# Mutating a nanobody against a Prunus phloem protein

The target was Protein PHLOEM PROTEIN 2-LIKE A1-like from Prunus, or possibly one domain of it, and the binder was a 112-residue nanobody.

Target sequence: MTDSAKGEFQEFKKVKVWVEKKSRCMTLYARWLDVTWGFPPYWVWNCYKEMSEDNVEVVKLMSVCWVNVRGQFKMSELSAGVVYEIAYKVKLTNGAFGWELPVTVKIRFPDGREQKRQYSLFQKPRGEWIELSGGSFEVKGEENGEVWFDLCQHGGHWKKGLIIQGIIIKPAEKID

Starting nanobody: EVQLVESGGGLVQAGGSLRLSCVASGITVSTAMLAWYRQPPGNERDWVATIFGDDIAYADSVKGRFTVSRDNAKNTLYLQMNSLEPEDTATYYCWDPEREIWGQGTLVTVSS

Structure prediction before any mutation:
Amino acid sequence: MTDSAKGEFQEFKKVKVWVEKKSRCMTLYARWLDVTWGFPPYWVWNCYKEMSEDNVEVVKLMSVCWVNVRGQFKMSELSAGVVYEIAYKVKLTNGAFGWELPVTVKIRFPDGREQKRQYSLFQKPRGEWIELSGGSFEVKGEENGEVWFDLCQHGGHWKKGLIIQGIIIKPAEKID
Amino acid sequence: EVQLVESGGGLVQAGGSLRLSCVASGITVSTAMLAWYRQPPGNERDWVATIFGDDIAYADSVKGRFTVSRDNAKNTLYLQMNSLEPEDTATYYCWDPEREIWGQGTLVTVSS
């Protein structure tokens, strides 16, 4: 009799891209990302109930040494003439550790240009979503090829307790 | 030297419950990352659950039915298995990923 409610408990939302009506806003959720060692017991999936909005799956770092996450998308998926901001949306668990050295976020554009920023996760609040901005860029409308946006910490020490919802790409300036 | 020893396996009817133990020596269960795996007959080992500090994660196939816990005084990791199904039949292993140490396993058979 009430077995239909059980099926929805295990339902996953696998969303690659979503776009707002007036402006191009794109989200690459965790399942779209290339997560090195991205399988149990190192990284675990199925953490959507506690972490995600709108029943979206996130990925949680139980522990690795070599943290390496890559999102990629085609420049043509964004609107021409728009300046975008791009960020990883992440959360640190209360038991997070190993983040004394900075993490790097890096954009690589189709023409080979790179844009890097470093963040100390050691000092970031636990238990709340934060954005690690890679900065902004303009879409000229003629560009082909893929953009890579990486989050990495390649130190040889174990790290624990990073949760990744995804990459958020949103306009800094609207074009109507 | 690090050792993991599983126990508590046996034959149980579908719908039943069973608690497995993994007694550790040479490591401290409260601070180690430890995992439960299972190997169904004729198949490869499948991940069941991981615990590291306060963080616990489960495979989808066991969520809501299996619970991991620890007794730090006994340096022991537990797997409480409820609502067992014939598909849960497997040899269950405790695994230390950092040290790459497996226990010897304990057999669970769920009969219909």
């Amino acid at each position: 009799m009430t077995d239909s409610a059980k099926g929805e408990f295990q339902e996953f939302k696998k969303v690659k891209v979503w776009v707002e009506k007036k402006s191009r806003c794109m989200t690459l959720y965790a399942r779209w990302l290339d997560v090195t060692w991205g399988f149990p017991p190192y990284w675990v999936w199925n953490c959507y109930k506690e972490m995600s909005e709108d029943n979206v799956e996130v990925v949680k770092l139980m522990s690795v040494c070599w943290v390496n996450v890559r999102g990629q998308f085609k420049m043509s998926e964004l609107s021409a003439g728009v300046v975008y901001e791009i960020a990883y949306k992440v959360k640190l668990t209360n038991g997070a550790f190993g983040w004394e050295l900075p993490v790097t976020v890096k954009i690589r554009f189709p023409d080979g240009r790179e844009q890097k920023r470093q963040y100390s996760l050691f000092q970031k609040p636990r238990g709340e979503w934060i954005e690690l901005s890679g900065g902004s860029f303009e879409v000229k409308g003629e560009e082909n090829g893929e953009v890579w946006f990486d989050l990495c910490q390649h130190g040889g020490h174990w790290k624990k307790g990073l949760i990744i919802q995804g990459i958020i790409i949103k306009p800094a300036e609207k074009i109507d | 030297e690090v050792q993991l020893v599983e126990s508590g396996g046996g034959l149980v009817q579908a719908g039943g419950s069973l608690r497995l133990s993994c007694v550790a020596s040479g490591i401290t269960v409260s601070t180690a990352m430890l995992a439960w795996y299972r190997q169904p007959p004729g198949n490869e080992r499948d991940w069941v659950a991981t615990i590291f500090g306060d963080d616990i994660a489960y495979a989808d196939s066991v969520k809501g039915r299996f619970t991991v816990s620890r007794d730090n005084a006994k340096n022991t990791l537990y797997l409480q298995m409820n609502s067992l199904e014939p598909e849960d039949t497997a040899t269950y292993y405790c695994w230390d990923p950092e040290r790459e140490i497996w226990g010897q396993g304990t057999l669970v058979t769920v009969s219909s």

Residues are numbered sequentially along each chain, not by an antibody scheme. All structures were computed, and the binding outcomes are predictions from those models, not measurements.

## The site

The target offered a largely nonpolar surface formed by loop residues P40, P41, Y42, M62 and W158 and strand residue V44, along with polar S63 and the positively charged K60 and K160.

The starting nanobody met it with all three binding loops: M33 in CDR1, T50, F52, D55 and A57 in CDR2, and P97 and E98 in CDR3. From the framework, Y37 touched target P41, W47 lay against target P40 and V44, and D60 and K63 hydrogen-bonded to target N46. Each variant was built from and compared with the best design so far, called the baseline.

## D55E

Binder D55 in CDR2 formed salt bridges with target K60 and K160 and rested against target M62. With the starting design as the baseline, D55E lowered predicted affinity for the target.

The variant could not be placed reliably, so its contacts were unknown. Glutamate keeps the charge but adds a methylene, which suggests that the position of the carboxylate mattered.

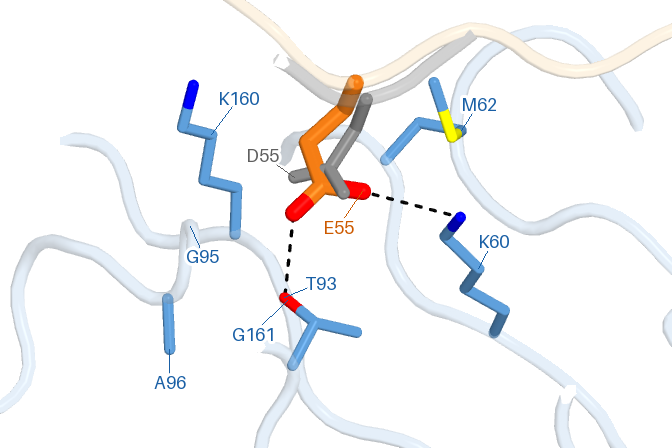
D55E near target K60, M62 and K160, with the old side chain in gray, the new one in orange and target residues in blue. Only one of the repeated predictions is pictured each time, with dashes for its possible hydrogen bonds; the discussion ignores those that don't recur across predictions.

## M33T/F52E/E98I

This variant changed all three loops. Binder M33 had touched target M62 and S63, F52 had touched those and target F97 and K160, and E98 had lain against target W158. The M33T/F52E/E98I form was predicted to grip the target far less tightly.

No dependable complex emerged. A charge at 52 beside nonpolar side chains may have been costly, but the three effects could not be separated.

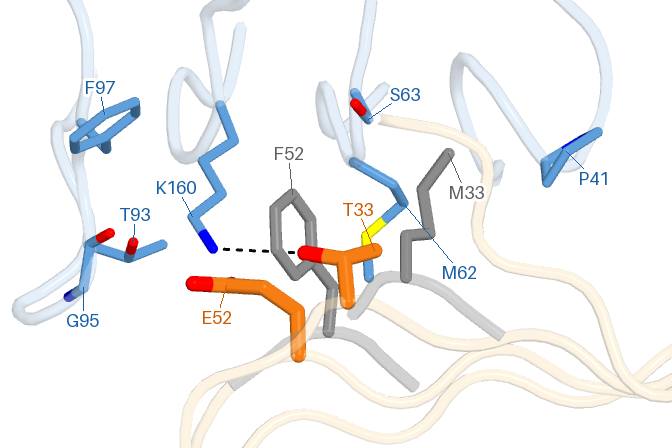
F52E and M33T among target P41, M62, S63, F97 and K160.

## F52V

The ring of binder F52 in CDR2 contacted target M62, S63, F97 and K160. The sequence containing F52V bound more tightly in the model and became the baseline.

Valine kept only target M62 and K160. Nearby, binder M33 left target M62 for P41 and Y42, while binder D55 lost its salt bridge to target K160 and gained a hydrogen bond to target T93. The smaller side chain probably let its neighbors settle better, a reminder that touching more residues need not mean fitting better.

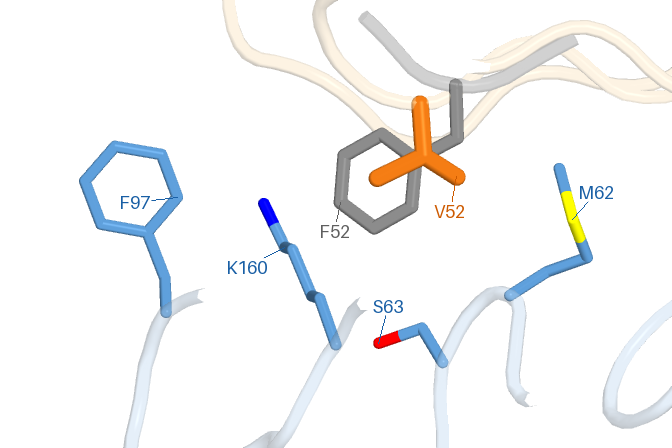
F52V beside target M62, S63, F97 and K160.

## T50F

Binder T50 in CDR2 sat against target P41 and M62. Predicted binding with T50F worsened sharply.

The model found no convincing placement. A phenyl ring is much larger than threonine's side chain, and the space by those target residues probably could not hold it.

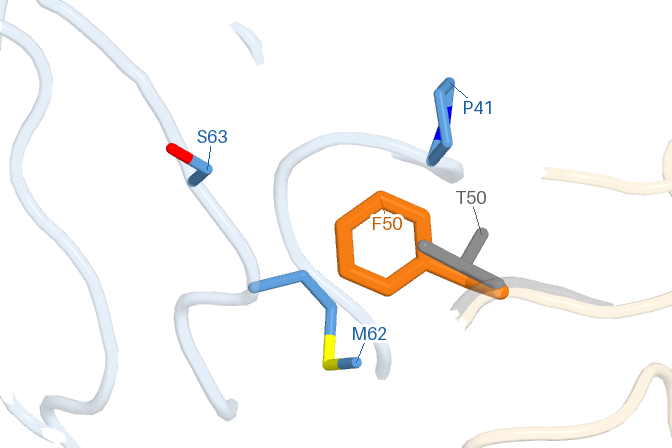
T50F laid onto the baseline's pose, with target P41, M62 and S63.

## T50L

Leucine next replaced the same threonine beside target P41 and M62. The T50L variant was predicted to be a far worse binder than the baseline.

Again the contacts could not be established. Leucine suits proline and methionine chemically, so its greater reach and different branching were the likelier problem.

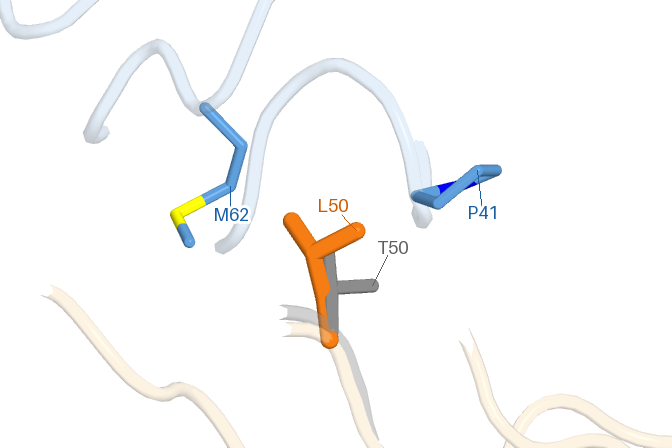
T50L overlaid on the baseline's pose, next to target P41 and M62.

## M33F/G53D/D54E

Binder M33 in CDR1 now touched target P41, Y42 and S63, while G53 and D54 in CDR2 made no lasting contact. Relative to the baseline, M33F/G53D/D54E raised predicted affinity, and all three mutations were carried forward.

F33 kept methionine's partners and also reached target W158. D53 formed a salt bridge with target K160, and E54 still had no steady partner. An aromatic ring suits a patch of proline, tyrosine and tryptophan, and an acid suits a lysine, so either could have helped. This variant did not show how the credit divided.

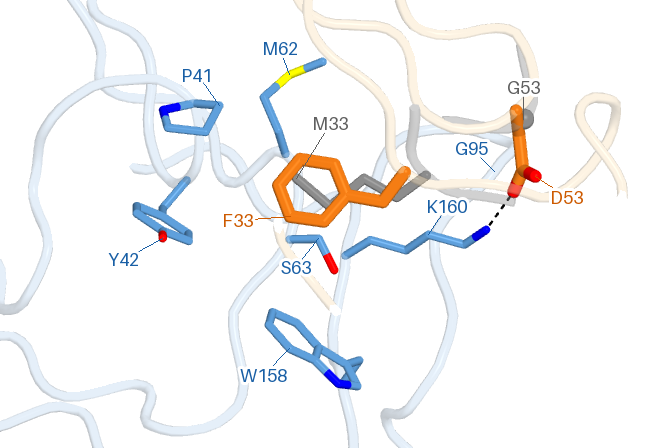
M33F and G53D with target P41, Y42, S63, W158 and K160.

## V52F

This mutation restored the original phenylalanine where binder V52 touched target M62 and K160. The V52F form was expected to grip the target less tightly.

The ring regained target S63 and F97, and the nanobody shifted. Target K160 switched its salt bridge from binder D53 to D55, and binder A57 lost target M62. Valine had now beaten phenylalanine in two backgrounds, supporting the idea that bulk here disturbed the seating of CDR2.

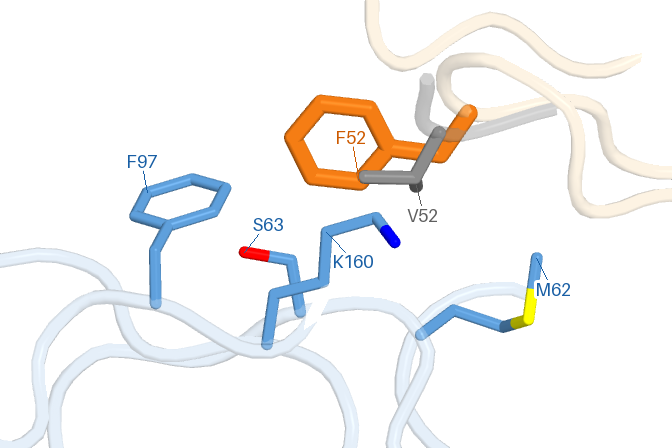
V52F against target M62, S63, F97 and K160.

## F33E/D53E/P97D

Binder F33 contacted target P41, Y42, S63 and W158, D53 paired with target K160, and P97 in CDR3 lay on target P41 and Y42. The sequence containing F33E/D53E/P97D was computed to bind far more loosely.

No trustworthy arrangement was found. Putting carboxylates in place of two nonpolar rings would plausibly bury charge without a partner, although the longer acid at 53 may also have contributed.

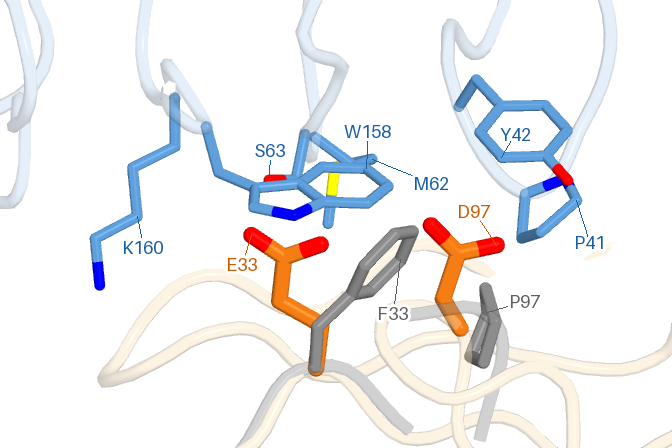
F33E and P97D laid onto the baseline's pose, near target P41, Y42, S63 and W158.

## E98R

Binder E98 in CDR3 leaned on target W158, and this mutation reversed its charge. Predicted binding with E98R held about level, and the baseline stayed.

Arginine still touched target W158 and added a hydrogen bond to target S63, while binder W47 lost a contact with target P41. These changes may have offset each other, and the sign of the charge seemed to matter little.

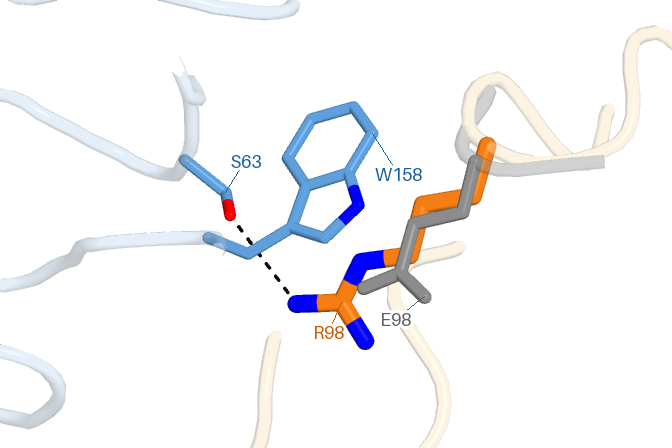
E98R beside target S63 and W158.

## D55T

In the baseline, binder D55 formed a salt bridge with target K60 and touched target M62. The D55T variant was modelled as a worse binder.

Threonine kept the methionine contact but lost the salt bridge, and target P41 exchanged binder W47 for W95. Together with D55E, this suggested that the position needed both a negative charge and aspartate's short reach.

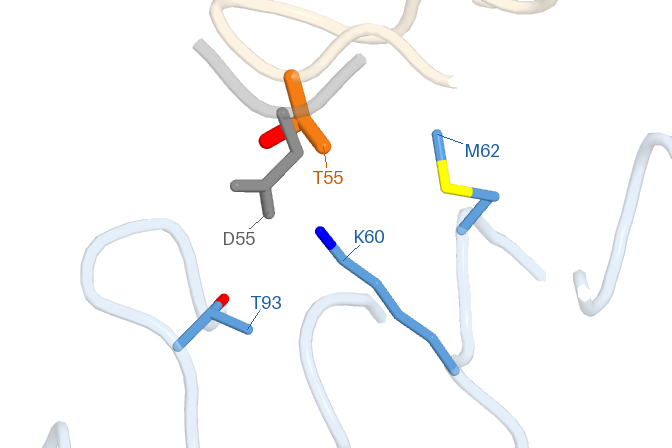
D55T with target K60, M62 and T93.

## E98S

Serine replaced the glutamate at binder position 98, which lay against target W158. Compared with the baseline, E98S raised predicted affinity, and it was kept.

Serine touched the same tryptophan, so the contacts did not explain the gain. Since glutamate and arginine had performed alike, one possibility is that a small, neutral residue was easier to accommodate than a long, charged one.

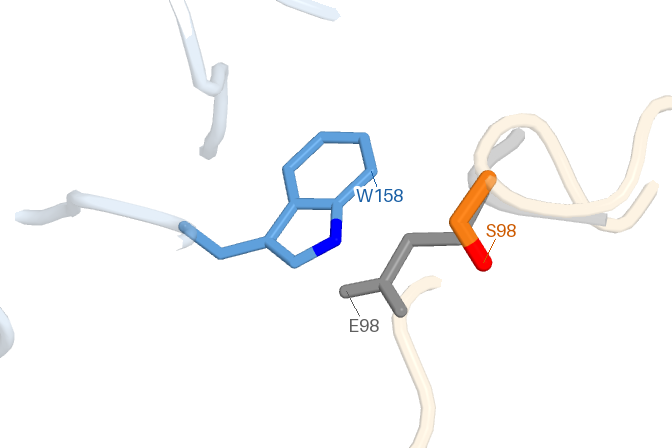
E98S next to target W158.

## T50V

Binder T50 contacted target P41 and M62, and valine exchanged its hydroxyl for a methyl group. The T50V form was predicted to grip about as tightly, so threonine remained.

Valine kept both partners, and binder A35 gained contact with target P41. Threonine and valine are similar in size and both branch at the beta carbon. Given the losses with leucine and phenylalanine, that compact shape appeared to matter more than the hydroxyl.

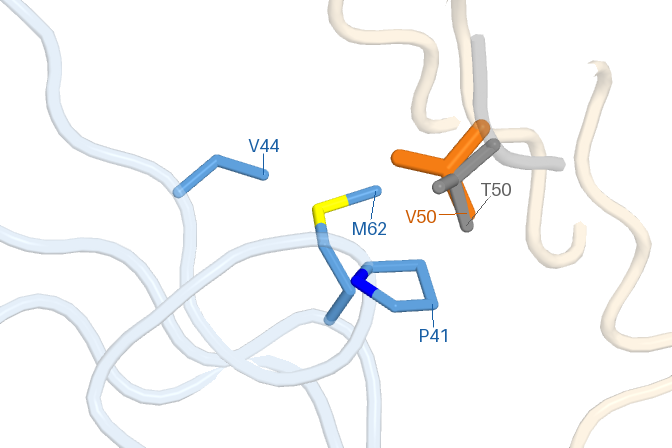
T50V among target P41, V44 and M62.

## F33N/T50I/A57V

Binder F33 lay against target P41, Y42, S63 and W158. In CDR2, T50 touched target P41 and M62, and A57 touched target V44 and M62. The sequence containing F33N/T50I/A57V bound far more loosely in the prediction.

The variant had no reliable placement. It replaced an aromatic ring with a small amide and enlarged two small side chains, and any of these changes could have hurt.

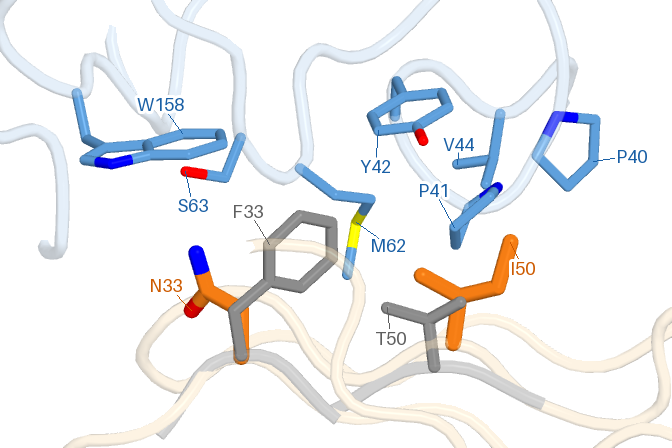
F33N and T50I overlaid on the baseline's pose, with target P41, Y42, M62 and W158.

## T50L/I56M/A57V

These CDR2 positions all bordered target M62. Binder I56 only grazed it, while T50 also met target P41 and A57 also met target V44. Computed binding with T50L/I56M/A57V worsened greatly.

The bound arrangement was uncertain. T50L had been very damaging alone and might account for the loss, which the other mutations evidently did not repair.

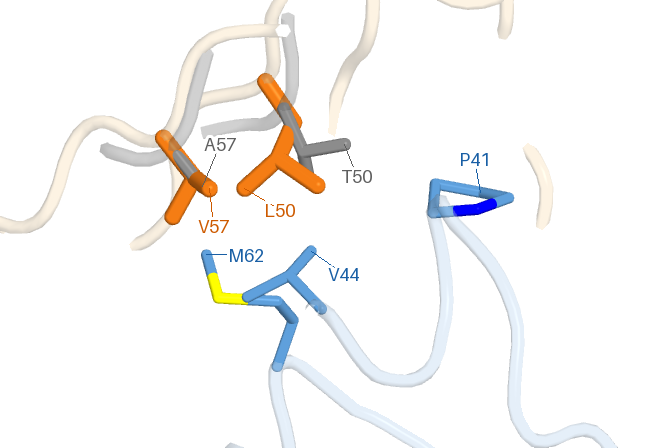
T50L and A57V laid onto the baseline's pose, beside target P41, V44 and M62.

## F33G

Glycine removed the binder side chain that spanned target P41, Y42, S63 and W158. The F33G variant was a far worse predicted binder than the baseline.

No well-defined complex resulted. This single mutation showed that position 33 mattered in its own right, probably through the ring's packing, though glycine may also have loosened CDR1.

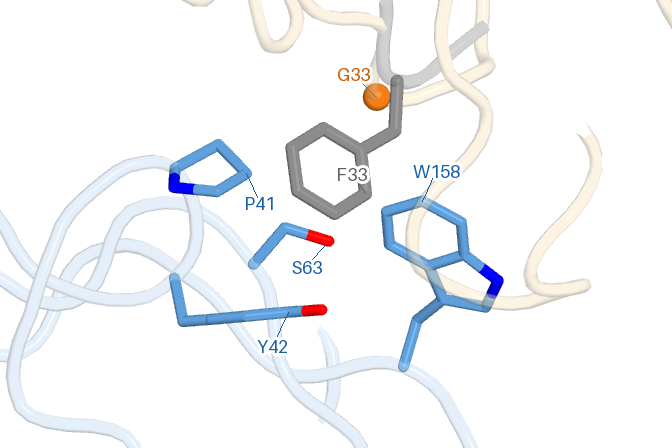
F33G with target P41, Y42, S63 and W158.

## A57V

The methyl group of binder A57 rested on target V44 and M62. Against the baseline, A57V greatly lowered predicted affinity.

Valine touched the same residues, but the nanobody moved on the target. The fit was probably too close for two extra methyl groups. This mutation may therefore have contributed to the losses in both triple variants that contained it.

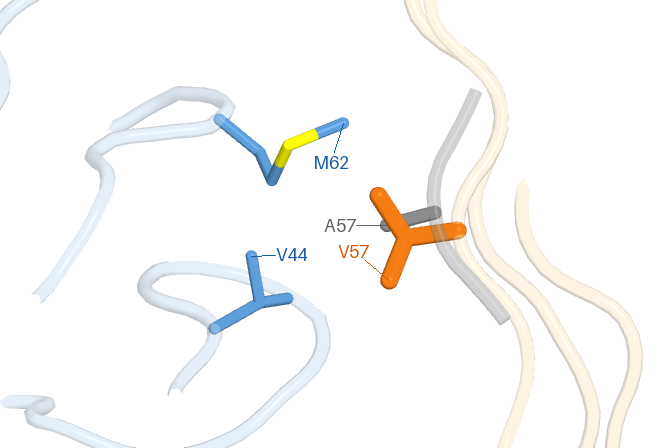
A57V against target V44 and M62.

## F33L

Leucine replaced binder F33, whose ring met target P41, Y42, S63 and W158. The F33L form was modelled as gripping far less tightly.

Leucine touched only target S63 and lost the proline and the aromatic partners. Hydrophobicity alone was apparently insufficient, and phenylalanine's reach and flat face were likely what bridged this patch.

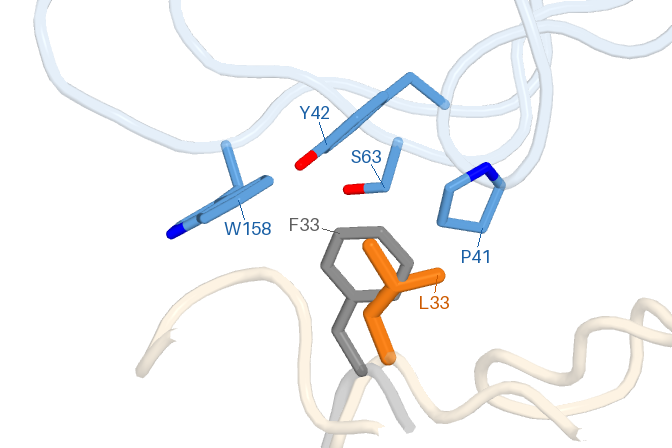
F33L near target P41, Y42, S63 and W158.

## A57W

Tryptophan replaced binder A57 beside target V44 and M62. The sequence containing A57W was predicted to bind far more loosely.

The new residue kept both partners, reached target C47 and hydrogen-bonded to the backbone of target W45. Those additions did not explain the loss. As with valine, the likely cause was bulk that prevented the surrounding interface from closing well.

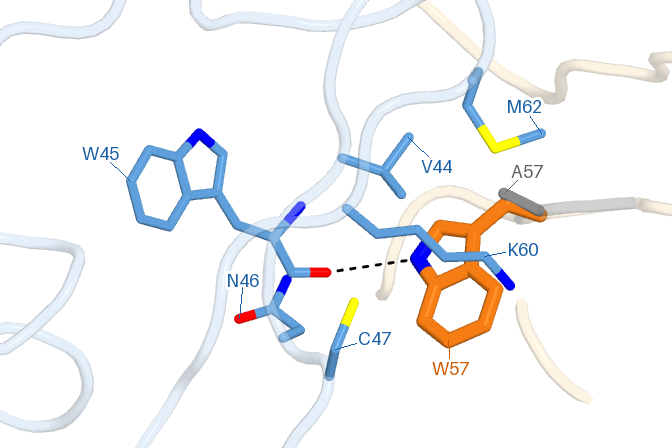
A57W among target V44, W45, C47 and M62.

## The final design

The best design was the baseline established by E98S, carrying M33F/F52V/G53D/D54E/E98S. It was predicted to bind far better than the starting nanobody, although confidence in its modelled interface was only moderate.

Final sequence: EVQLVESGGGLVQAGGSLRLSCVASGITVSTAFLAWYRQPPGNERDWVATIVDEDIAYADSVKGRFTVSRDNAKNTLYLQMNSLEPEDTATYYCWDPSREIWGQGTLVTVSS

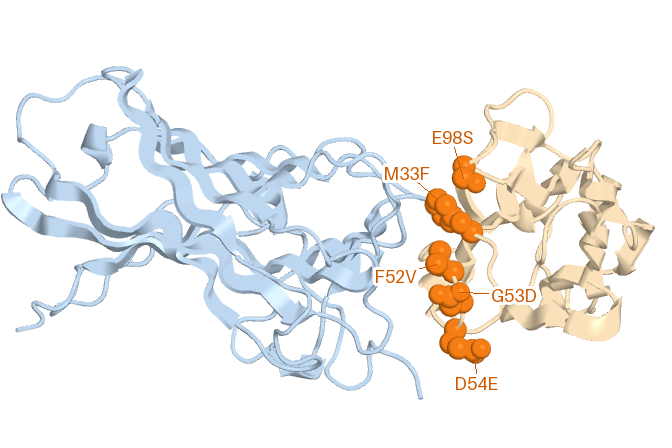
The final complex, with the target in pale blue, the binder in pale orange and side chains that differ from the start as orange spheres.

## What this target wants from a binder

The predictions favored an aromatic ring at binder position 33, where phenylalanine spanned target P41, Y42, S63 and W158 and neither leucine nor glycine could substitute. Binder W47, W95 and P97 completed the packing around target P41, though none was mutated alone.

Around target M62, the predictions favored compact side chains: threonine or valine at binder position 50, valine at 52 and alanine at 57. They also favored aspartate at 55, facing target K60, and serine at 98, beside target W158. Aspartate at 53 paired with target K160, but its benefit was never isolated.

The changes to avoid were extra bulk at 50, 52 or 57, loss of the ring at 33, and lengthening or neutralizing the acid at 55. Acids placed against the nonpolar patch also appeared unfavorable, though they were tried only alongside other mutations.